Antibody Fv mutants against a Pseudomonas CobW C-terminal domain-containing protein

Target sequence: MSKAPSVDRISSLVLRTEQALDLDRLSEFMNELLEDHGKQLLRYKGVLSVIDEPRRMVFQGVLKLYGFDWDSEWAEGEVRESVMVFIADDLPEEKIRQGFERMLAG

Starting Fv: VH: QVQLVQSGAEVKKPGSSVKVSCKASGYTNAVYFIHWVRQAPGQGLEWMGIIDTYYGETYYNQRFKGRVTITADESTSTAYMELSSLRSEDTAVYYCARQPIWNPYIDYWGQGTLVTVSS VL: DIVMTQTPLSLSVTPGQPASISCRSSQSLAWSKSFTLLHWYLQKPGQSPQLLIYKVSNRASGVPDRFSGSGSGTDFTLKISRVEAEDVGVYYCMQSLQMPPTFGQGTKLEIK

This is the structural model for those sequences.
């Protein structure tokens, strides 16, 4: 039996980018994050801008089959910003941000 | 490296139940889906259900009408599939298979468990 | 449920010759412009299925480049440019767009 996480260690991590995301690379990043820290994550959600896709991708915690759904289209002229929010017990935030930046660069 | 090792073959009588286990190794903190798929002799693949090892949520193929129960034990990295009210047409090889949460496909399969239902 | 229909159901090929397997779905498998959720599995005799091709055209690790996948929407093709003895088995297409995931009936590949 594991103990409940300490409230004093609960924190949030927000990742943002205006760079349209490559879903294969994002999936690699997310699978690695879940493999390394999945049991530390209490909740995660996001709205994503995907390469060559006029629709928002959304995800919220528990995954249906692939962890995300399509939502409304980005409006003409709207700035397309991806935002991912993680609420977790004791995440290594700097390491995760570095991984996110590598996913974007590549 | 990820391995899925299933429990051994079983012979069952009609009306009984069977519980097949599927132990994952290589990823103790990993979060993934476990699918259950069966294959009757000489037949194709039939999807039975899925469990999310993160939240324990399940989805079942309605063709089994509530006869399937899928569970997971995180402490032992083992998933289970129980099929109740067995009939002769339930004779098949039963597979567990893994899907990473953010990949839309199964990447590894267990070795299969033969369940034979006969009087 | 999305119905997956493979043709042919059986195929006998001379070693070194090409082979082609068709898979059709009852509705589009396009999830996005970049993602079409059609996959191919090979079950060699006496073995569990193994991933061959994912998302239409991506070869799984260790899969030789003589295997290729193509298609879009509802029509998909698996090709083997030069069949070898080790390619014998049953090929299944699978959709993962909707619950429940569904498989084609299988195409048995044999060597002539």
């Amino acid at each position: 039996m594991s103990k409940a996480p300490s409230v004093d260690r609960i924190s949030s991590l927000v990742l943002r980018t205006e760079q349209a995301l490559d879903l294969d690379r994002l999936s690699e990043f997310m699978n690695e994050l879940l493999e390394d820290h999945g049991k530390q994550l209490l909740r995660y959600k996001g709205v994503l801008s995907v390469i060559d896709e006029p629709r928002r991708m959304v995800f919220q915690g528990v995954l249906k089959l692939y962890g995300f759904d399509w939502d409304s289209e980005w409006a003409e002229g709207e700035v397309r910003e991806s935002v991912m929010v993680f609420i977790a017990d004791d995440l290594p935030e700097e390491k995760i941000r570095q991984g996110f930046e590598r996913m974007l660069a590549g | 490296q990820v391995q899925l090792v299933q429990s051994g073959a079983e012979v069952k009588k009609p009306g009984s139940s069977v519980k097949v286990s599927c132990k994952a190794s290589g990823y103790t903190n990993a979060v993934y889906f476990i699918h259950w798929v069966r294959q009757a002799p000489g037949q194709g693949l039939e999807w039975m259900g899925i469990i999310d090892t993160y939240y324990g949520e399940t989805y079942y193929n309605q063709r089994f009408k509530g006869r399937v129960t899928i569970t997971a034990d995180e402490s032992t990295s083992t998933a289970y599939m129980e099929l109740s009210s067995l009939r002769s047409e339930d004779t098949a090889v039963y597979y567990c298979a893994r899907q990473p949460i953010w990949n839309p496909y199964i990447d590894y399969w267990g070795q299969g468990t033969l369940v034979t239902v006969s009087s | 449920d999305i119905v997956m229909t493979q043709t042919p159901l059986s195929l006998s090929v001379t070693p070194g010759q090409p082979a082609s397997i068709s898979c059709r779905s009852s509705q589009s498998l396009a999830w996005s412009k970049s993602f079409t959720l059609l996959h191919w599995y090979l079950q060699k005799p006496g073995q569990s299925p193994q991933l061959l091709i994912y998302k239409v055209s991506n070869r799984a690790s260790g899969v030789p480049d003589r295997f290729s996948g193509s298609g879009s929407g509802t029509d998909f093709t698996l090709k083997i440019s030069r069949v070898e003895a080790e390619d014998v088995g049953v090929y299944y297409c699978m959709q993962s767009l909707q619950m429940p995931p569904t498989f084609g009936q299988g195409t048995k590949l044999e060597i002539k």

The site combined a helical stretch of the target, from L23 to Q40, with strand residues such as Y44, F59 and W70 and a loop from G61 to F68. In the starting design, CDR-H3 lay between the helical stretch and the loop, flanked by the other CDRs. Binder residues are marked VH or VL and numbered sequentially along each chain, not by an antibody scheme.

All structures and binding effects here were computed, so they are plausible estimates rather than measurements. Each mutant was made from and compared with the baseline, the best design up to that point.

1. VH W102H replaced a CDR-H3 tryptophan that lay against target L26, S27, M30, F59 and F68, its backbone hydrogen-bonded to target S27 and N31. In short, predicted binding was far worse. The mutant could not be placed reliably, leaving no contacts to interpret. Histidine was probably too small and polar for this largely hydrophobic pocket.

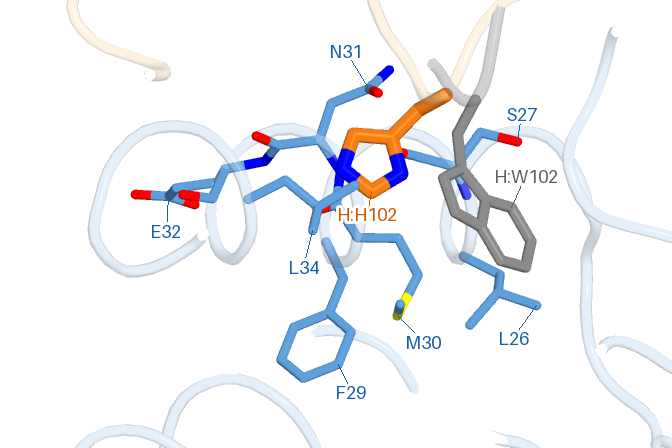
VH W102H is overlaid on the baseline pose near target L26, S27, M30 and N31, with the old side chain gray, the new one orange and target residues blue. Each close-up shows one of several predicted models, with close polar atoms joined by dashes; only those that persist from model to model count as bonds in the text.

2. VH P104D put aspartate in place of a CDR-H3 proline that rested on target Y66. The mutation sharply lowered predicted affinity. No dependable binding geometry emerged. Proline may have held the loop in shape while offering a nonpolar face to the tyrosine, and a charged aspartate would do neither well.

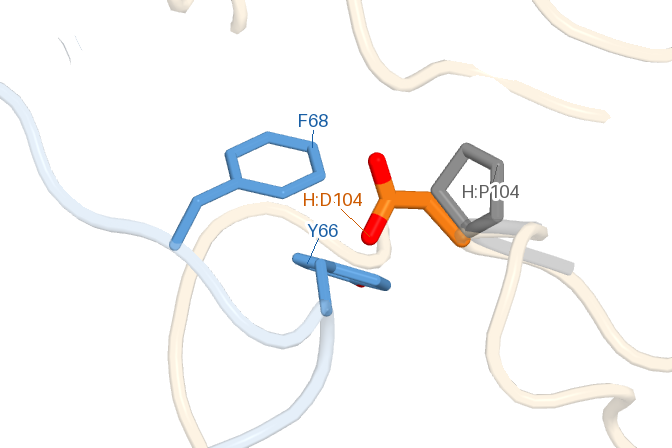
VH P104D is overlaid on the baseline pose beside target Y66 and F68.

3. VH W102F exchanged the tryptophan on target L26, S27, M30, F59 and F68 for a smaller aromatic. Its modelled binding was judged better, and it became the baseline. The phenyl ring kept target M30, F59 and F68 and reached L34, Y44 and G67, with both backbone hydrogen bonds intact. VH I101 also gained a backbone-to-backbone hydrogen bond with target G67. The compact, wholly nonpolar ring probably let the loop settle more snugly.

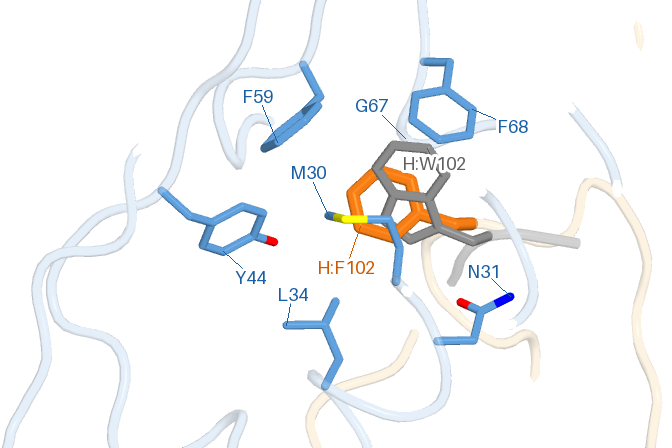
VH W102F is shown among target M30, L34, Y44, F59 and F68.

4. VH I101V trimmed a residue that touched target L34 and shared that backbone bond with target G67. Relative to the baseline, it was predicted to bind about the same, and it was not kept. Valine preserved both interactions, suggesting that isoleucine's extra carbon added little.

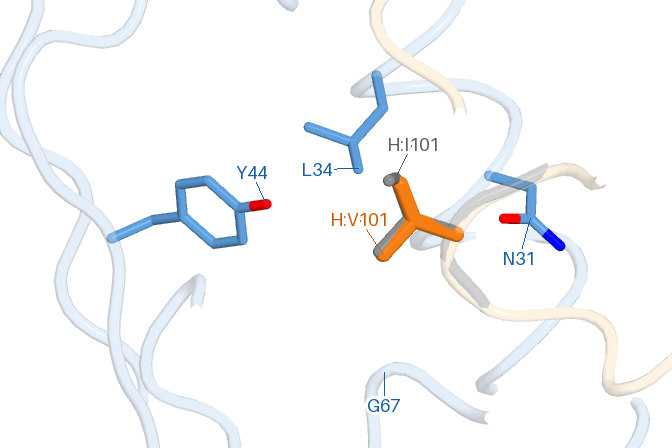
VH I101V is shown with target N31, L34, Y44 and G67.

5. VH F102I and VL W31L made two aromatics aliphatic. The first had filled the pocket around target M30 and F59; the second had met target L23, Y66, F68 and W70. The prediction, put briefly, was much weaker binding. The complex was too uncertain to yield contacts. Branched side chains may have matched these surfaces less well than flat rings, but neither mutation was tested alone.

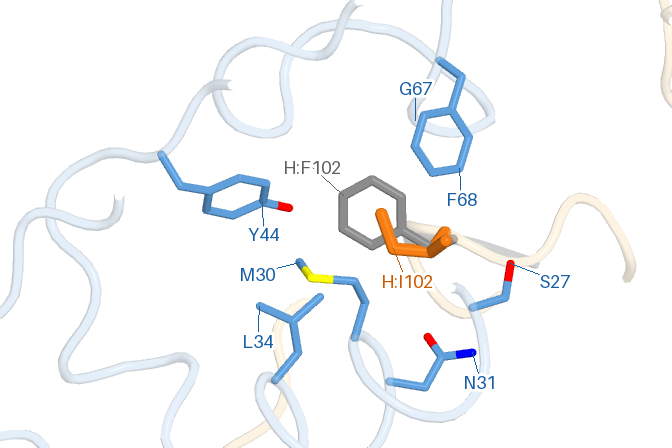
VH F102I is shown with target M30, L34, Y44 and F68.

6. VH N29W and VH F102L altered CDR-H1 and the pocket phenylalanine. The asparagine had hydrogen-bonded to the backbone of target D36, while its own backbone paired with target G38 and K39. Together they greatly reduced expected affinity. No trustworthy pose was found. Loss of the pocket ring, added bulk at a polar contact, or both could have been responsible.

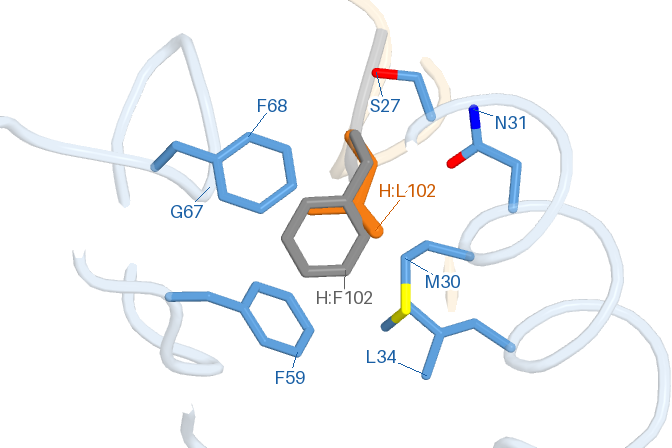
VH F102L is shown with target M30, L34, F59 and F68.

7. VL P101Q replaced a CDR-L3 proline lying against target L65. Set against the baseline, its computed binding was roughly equivalent, and proline stayed. Glutamine only grazed target L65, which also lost its packing with VL M99 and its backbone hydrogen bond with VH Q99. These losses did not explain the level result, though they suggested some tolerance around this leucine.

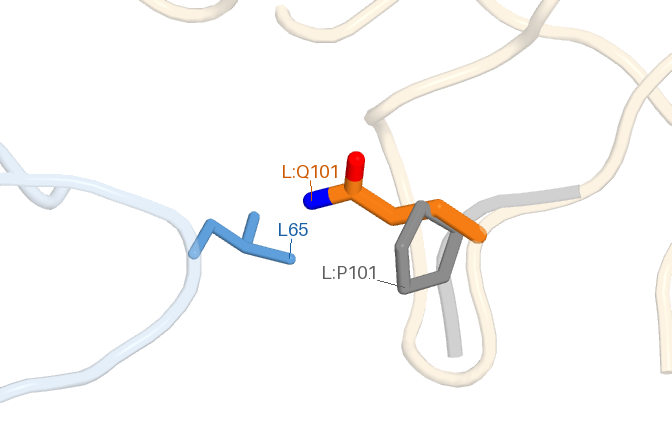
VL P101Q is shown beside target L65.

8. VH F102T and VL S32T put threonine in place of the pocket phenylalanine and of a serine touching target W70. Relative to the baseline, the pair was predicted to bind far worse. Its placement was unresolved. A small, polar residue in the hydrophobic pocket seemed the likelier cause, although the milder VL mutation could not be excluded.

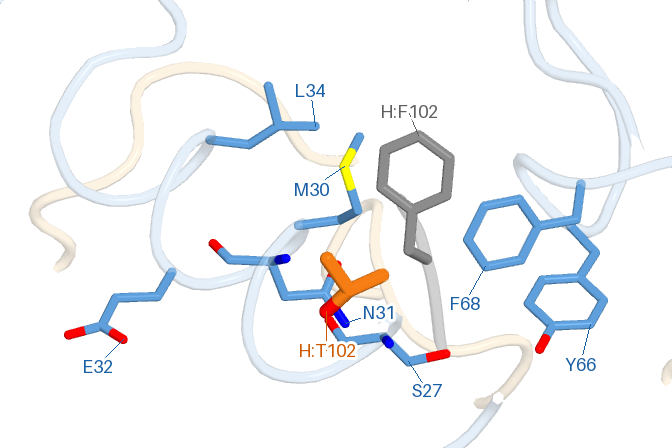
VH F102T is overlaid on the baseline pose near target S27, M30, L34 and F68.

9. VH T28H and VH A30R enlarged two CDR-H1 residues. The threonine's backbone had hydrogen-bonded to target K39, and the alanine had touched target E35. In a word, the predicted binding was worse. Both contacts survived, but arginine formed no salt bridge with the glutamate. Hydrogen bonds were lost between the backbones of VH V31 and target L34, and between VH S77 and target K39. The extra bulk may have nudged CDR-H1 out of position.

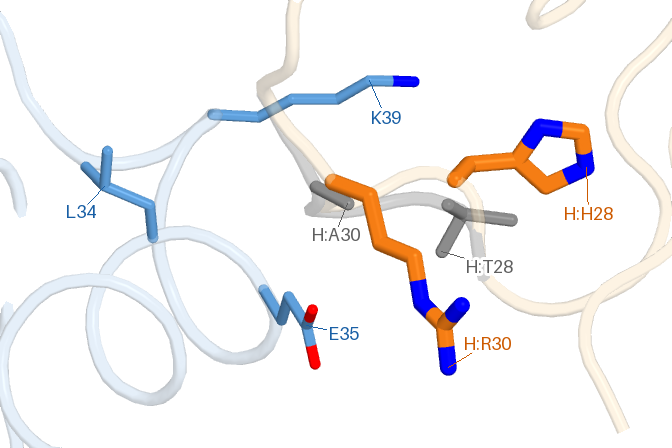
VH A30R and VH T28H are shown with target L34, E35 and K39.

10. VH F102H and VL S96I changed the pocket phenylalanine and a serine that just brushed target L65. The effect was a steep drop in modelled affinity. No reliable arrangement of the complex resulted. This agreed with the earlier histidine at VH 102, pointing to a poor fit for a polar ring, though the isoleucine's share remained unknown.

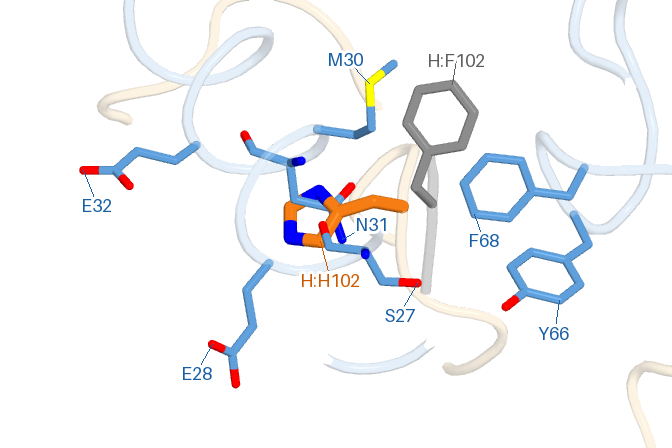
VH F102H is overlaid on the baseline pose near target S27, M30, N31 and F68.

11. VH F33L and VL W31F shrank two aromatics, the first resting on target L63 and the second on target L23, Y66, F68 and W70. The mutant's predicted binding was judged better, and both mutations entered the baseline. VH L33 only skimmed target L63 and K64, whereas VL F31 retained all four partners and the backbone hydrogen bond to target W70. A phenyl ring apparently sufficed for that patch, but the contacts revealed neither why the pair helped nor which mutation mattered.

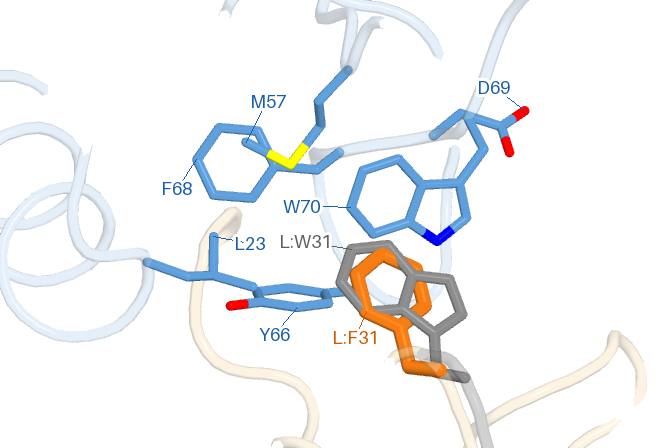
VL W31F is shown among target L23, M57, Y66, F68 and W70.

12. VH F102W and VH N103Y enlarged the pocket residue and its neighbour, both of which had hydrogen-bonded to target N31, the former through its backbone. Compared with the baseline, they were expected to bind much more weakly. Both bonds disappeared. Tryptophan picked up target L26, S27 and M57 but left Y44 and G67, while tyrosine lay along target S27, E28 and N31. The new packing probably could not repay the lost polar pairing and altered pocket fit.

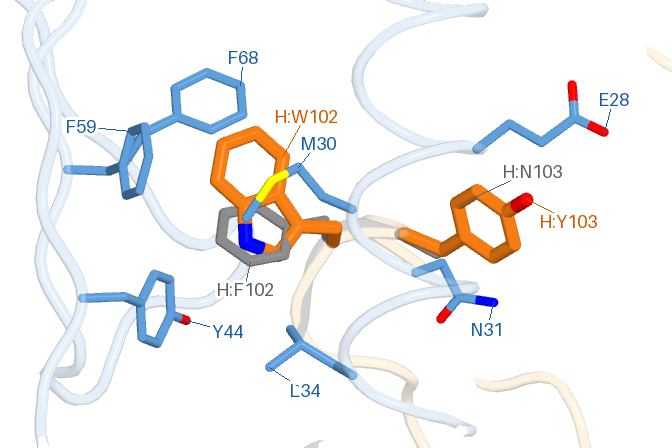
VH F102W and VH N103Y are shown with target E28, M30, N31, F59 and F68.

13. VH P100G and VL S96G removed two side chains, one against target N31 and the other only just reaching target L65. The computed effect was, in a word, neutral, so the baseline stood. Each glycine made marginal contact. VL F31 gained target M57 and VL L37 gained target Y66, while VH N29 lost its bond to the target D36 backbone. These gains and losses may have roughly cancelled.

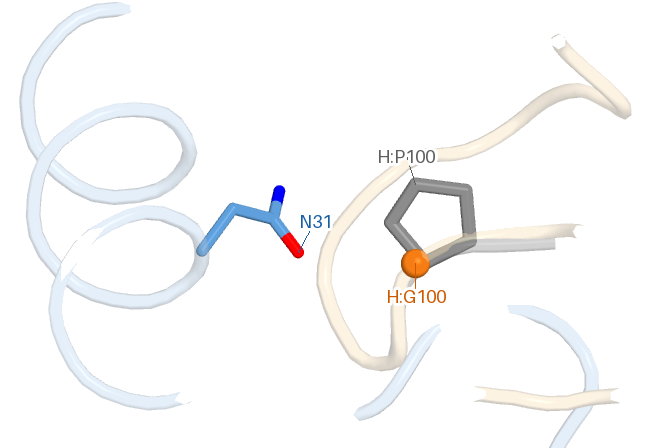
VH P100G is shown beside target N31.

14. VH Y54N and VH F102W replaced a CDR-H2 tyrosine hydrogen-bonded to the target L41 backbone, along with the pocket phenylalanine. They cut predicted affinity severely. Asparagine lost the bond and scarcely reached target G38, L41 and Y44. Tryptophan resumed its starting contacts, giving up target L34, Y44 and G67, and VL F31 lost target L23. The shorter reach at one position and the bulkier ring at the other could both have contributed.

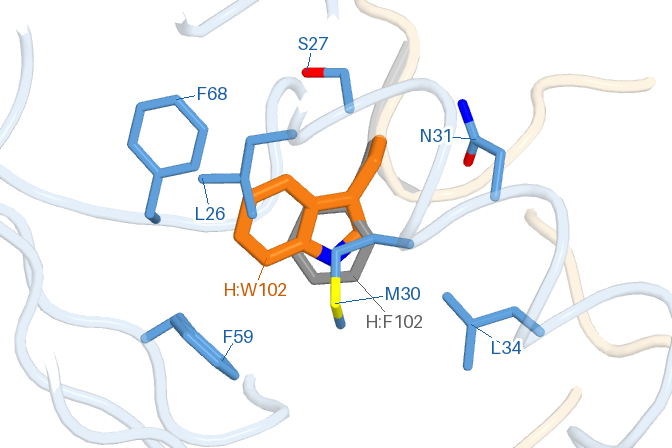
VH F102W is shown with target L26, S27, M30, F59 and F68.

15. VH N103I and VH P104K replaced the asparagine bonded to target N31 and the proline on target Y66. Weighed against the baseline, modelled binding was judged far worse. Both new residues touched the same partners, but isoleucine could not supply the hydrogen bond. In CDR-H2, VH Y54 switched its bond from the backbone of target L41 to that of K39, VH I50 lost target L63, and VH Y55 lost target G61. Altering CDR-H3 may therefore have shifted the wider interface.

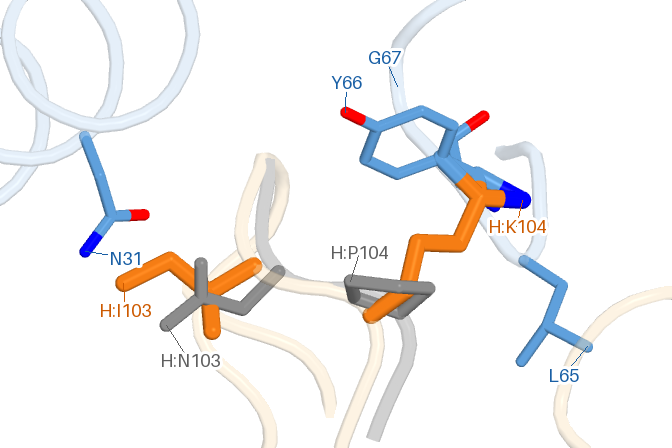
VH P104K and VH N103I are shown with target N31, L65, Y66 and G67.

The best design was mutant 11, which carried VH F33L, VH W102F and VL W31F and was predicted to bind far better than the start.

Final Fv: VH: QVQLVQSGAEVKKPGSSVKVSCKASGYTNAVYLIHWVRQAPGQGLEWMGIIDTYYGETYYNQRFKGRVTITADESTSTAYMELSSLRSEDTAVYYCARQPIFNPYIDYWGQGTLVTVSS VL: DIVMTQTPLSLSVTPGQPASISCRSSQSLAFSKSFTLLHWYLQKPGQSPQLLIYKVSNRASGVPDRFSGSGSGTDFTLKISRVEAEDVGVYYCMQSLQMPPTFGQGTKLEIK

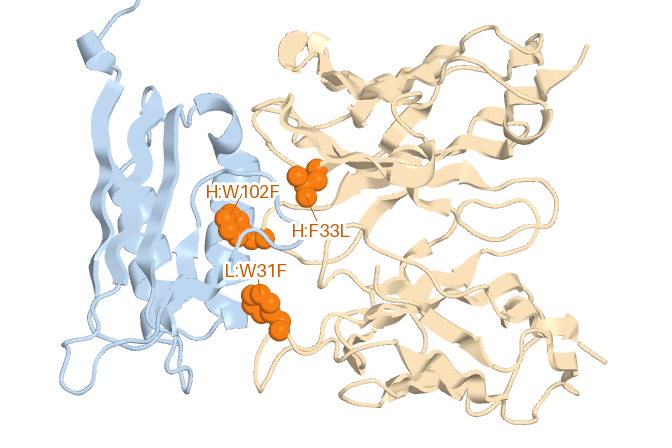
The final complex is shown with the target pale blue, the binder pale orange and side chains that differ from the start as orange spheres.

The predictions most clearly favored phenylalanine at VH 102, in the pocket formed by target M30, L34, Y44, F59, G67 and F68. They also favored an aromatic at VL 31 against target L23, Y66, F68 and W70, where phenylalanine, paired with VH F33L, did best. Around these, the preferred designs kept VH P104 on target Y66, VH N103 bonded to target N31, VH Y54 reaching the target L41 backbone, and compact CDR-H1 residues along target L34 to K39. Of these supporting positions, only VH 104 was tested alone.

Valine at VH 101, glutamine at VL 101 and paired glycines at VH 100 and VL 96 were tolerated without predicted gain. The predictions argued against histidine or a return to tryptophan at VH 102 and aspartate at VH 104. On the weaker evidence of paired mutations, they also disfavored aliphatic residues or threonine at VH 102, lysine at VH 104, extra bulk at VH 28 to 30, and giving up the hydrogen bonds of VH Y54 and VH N103.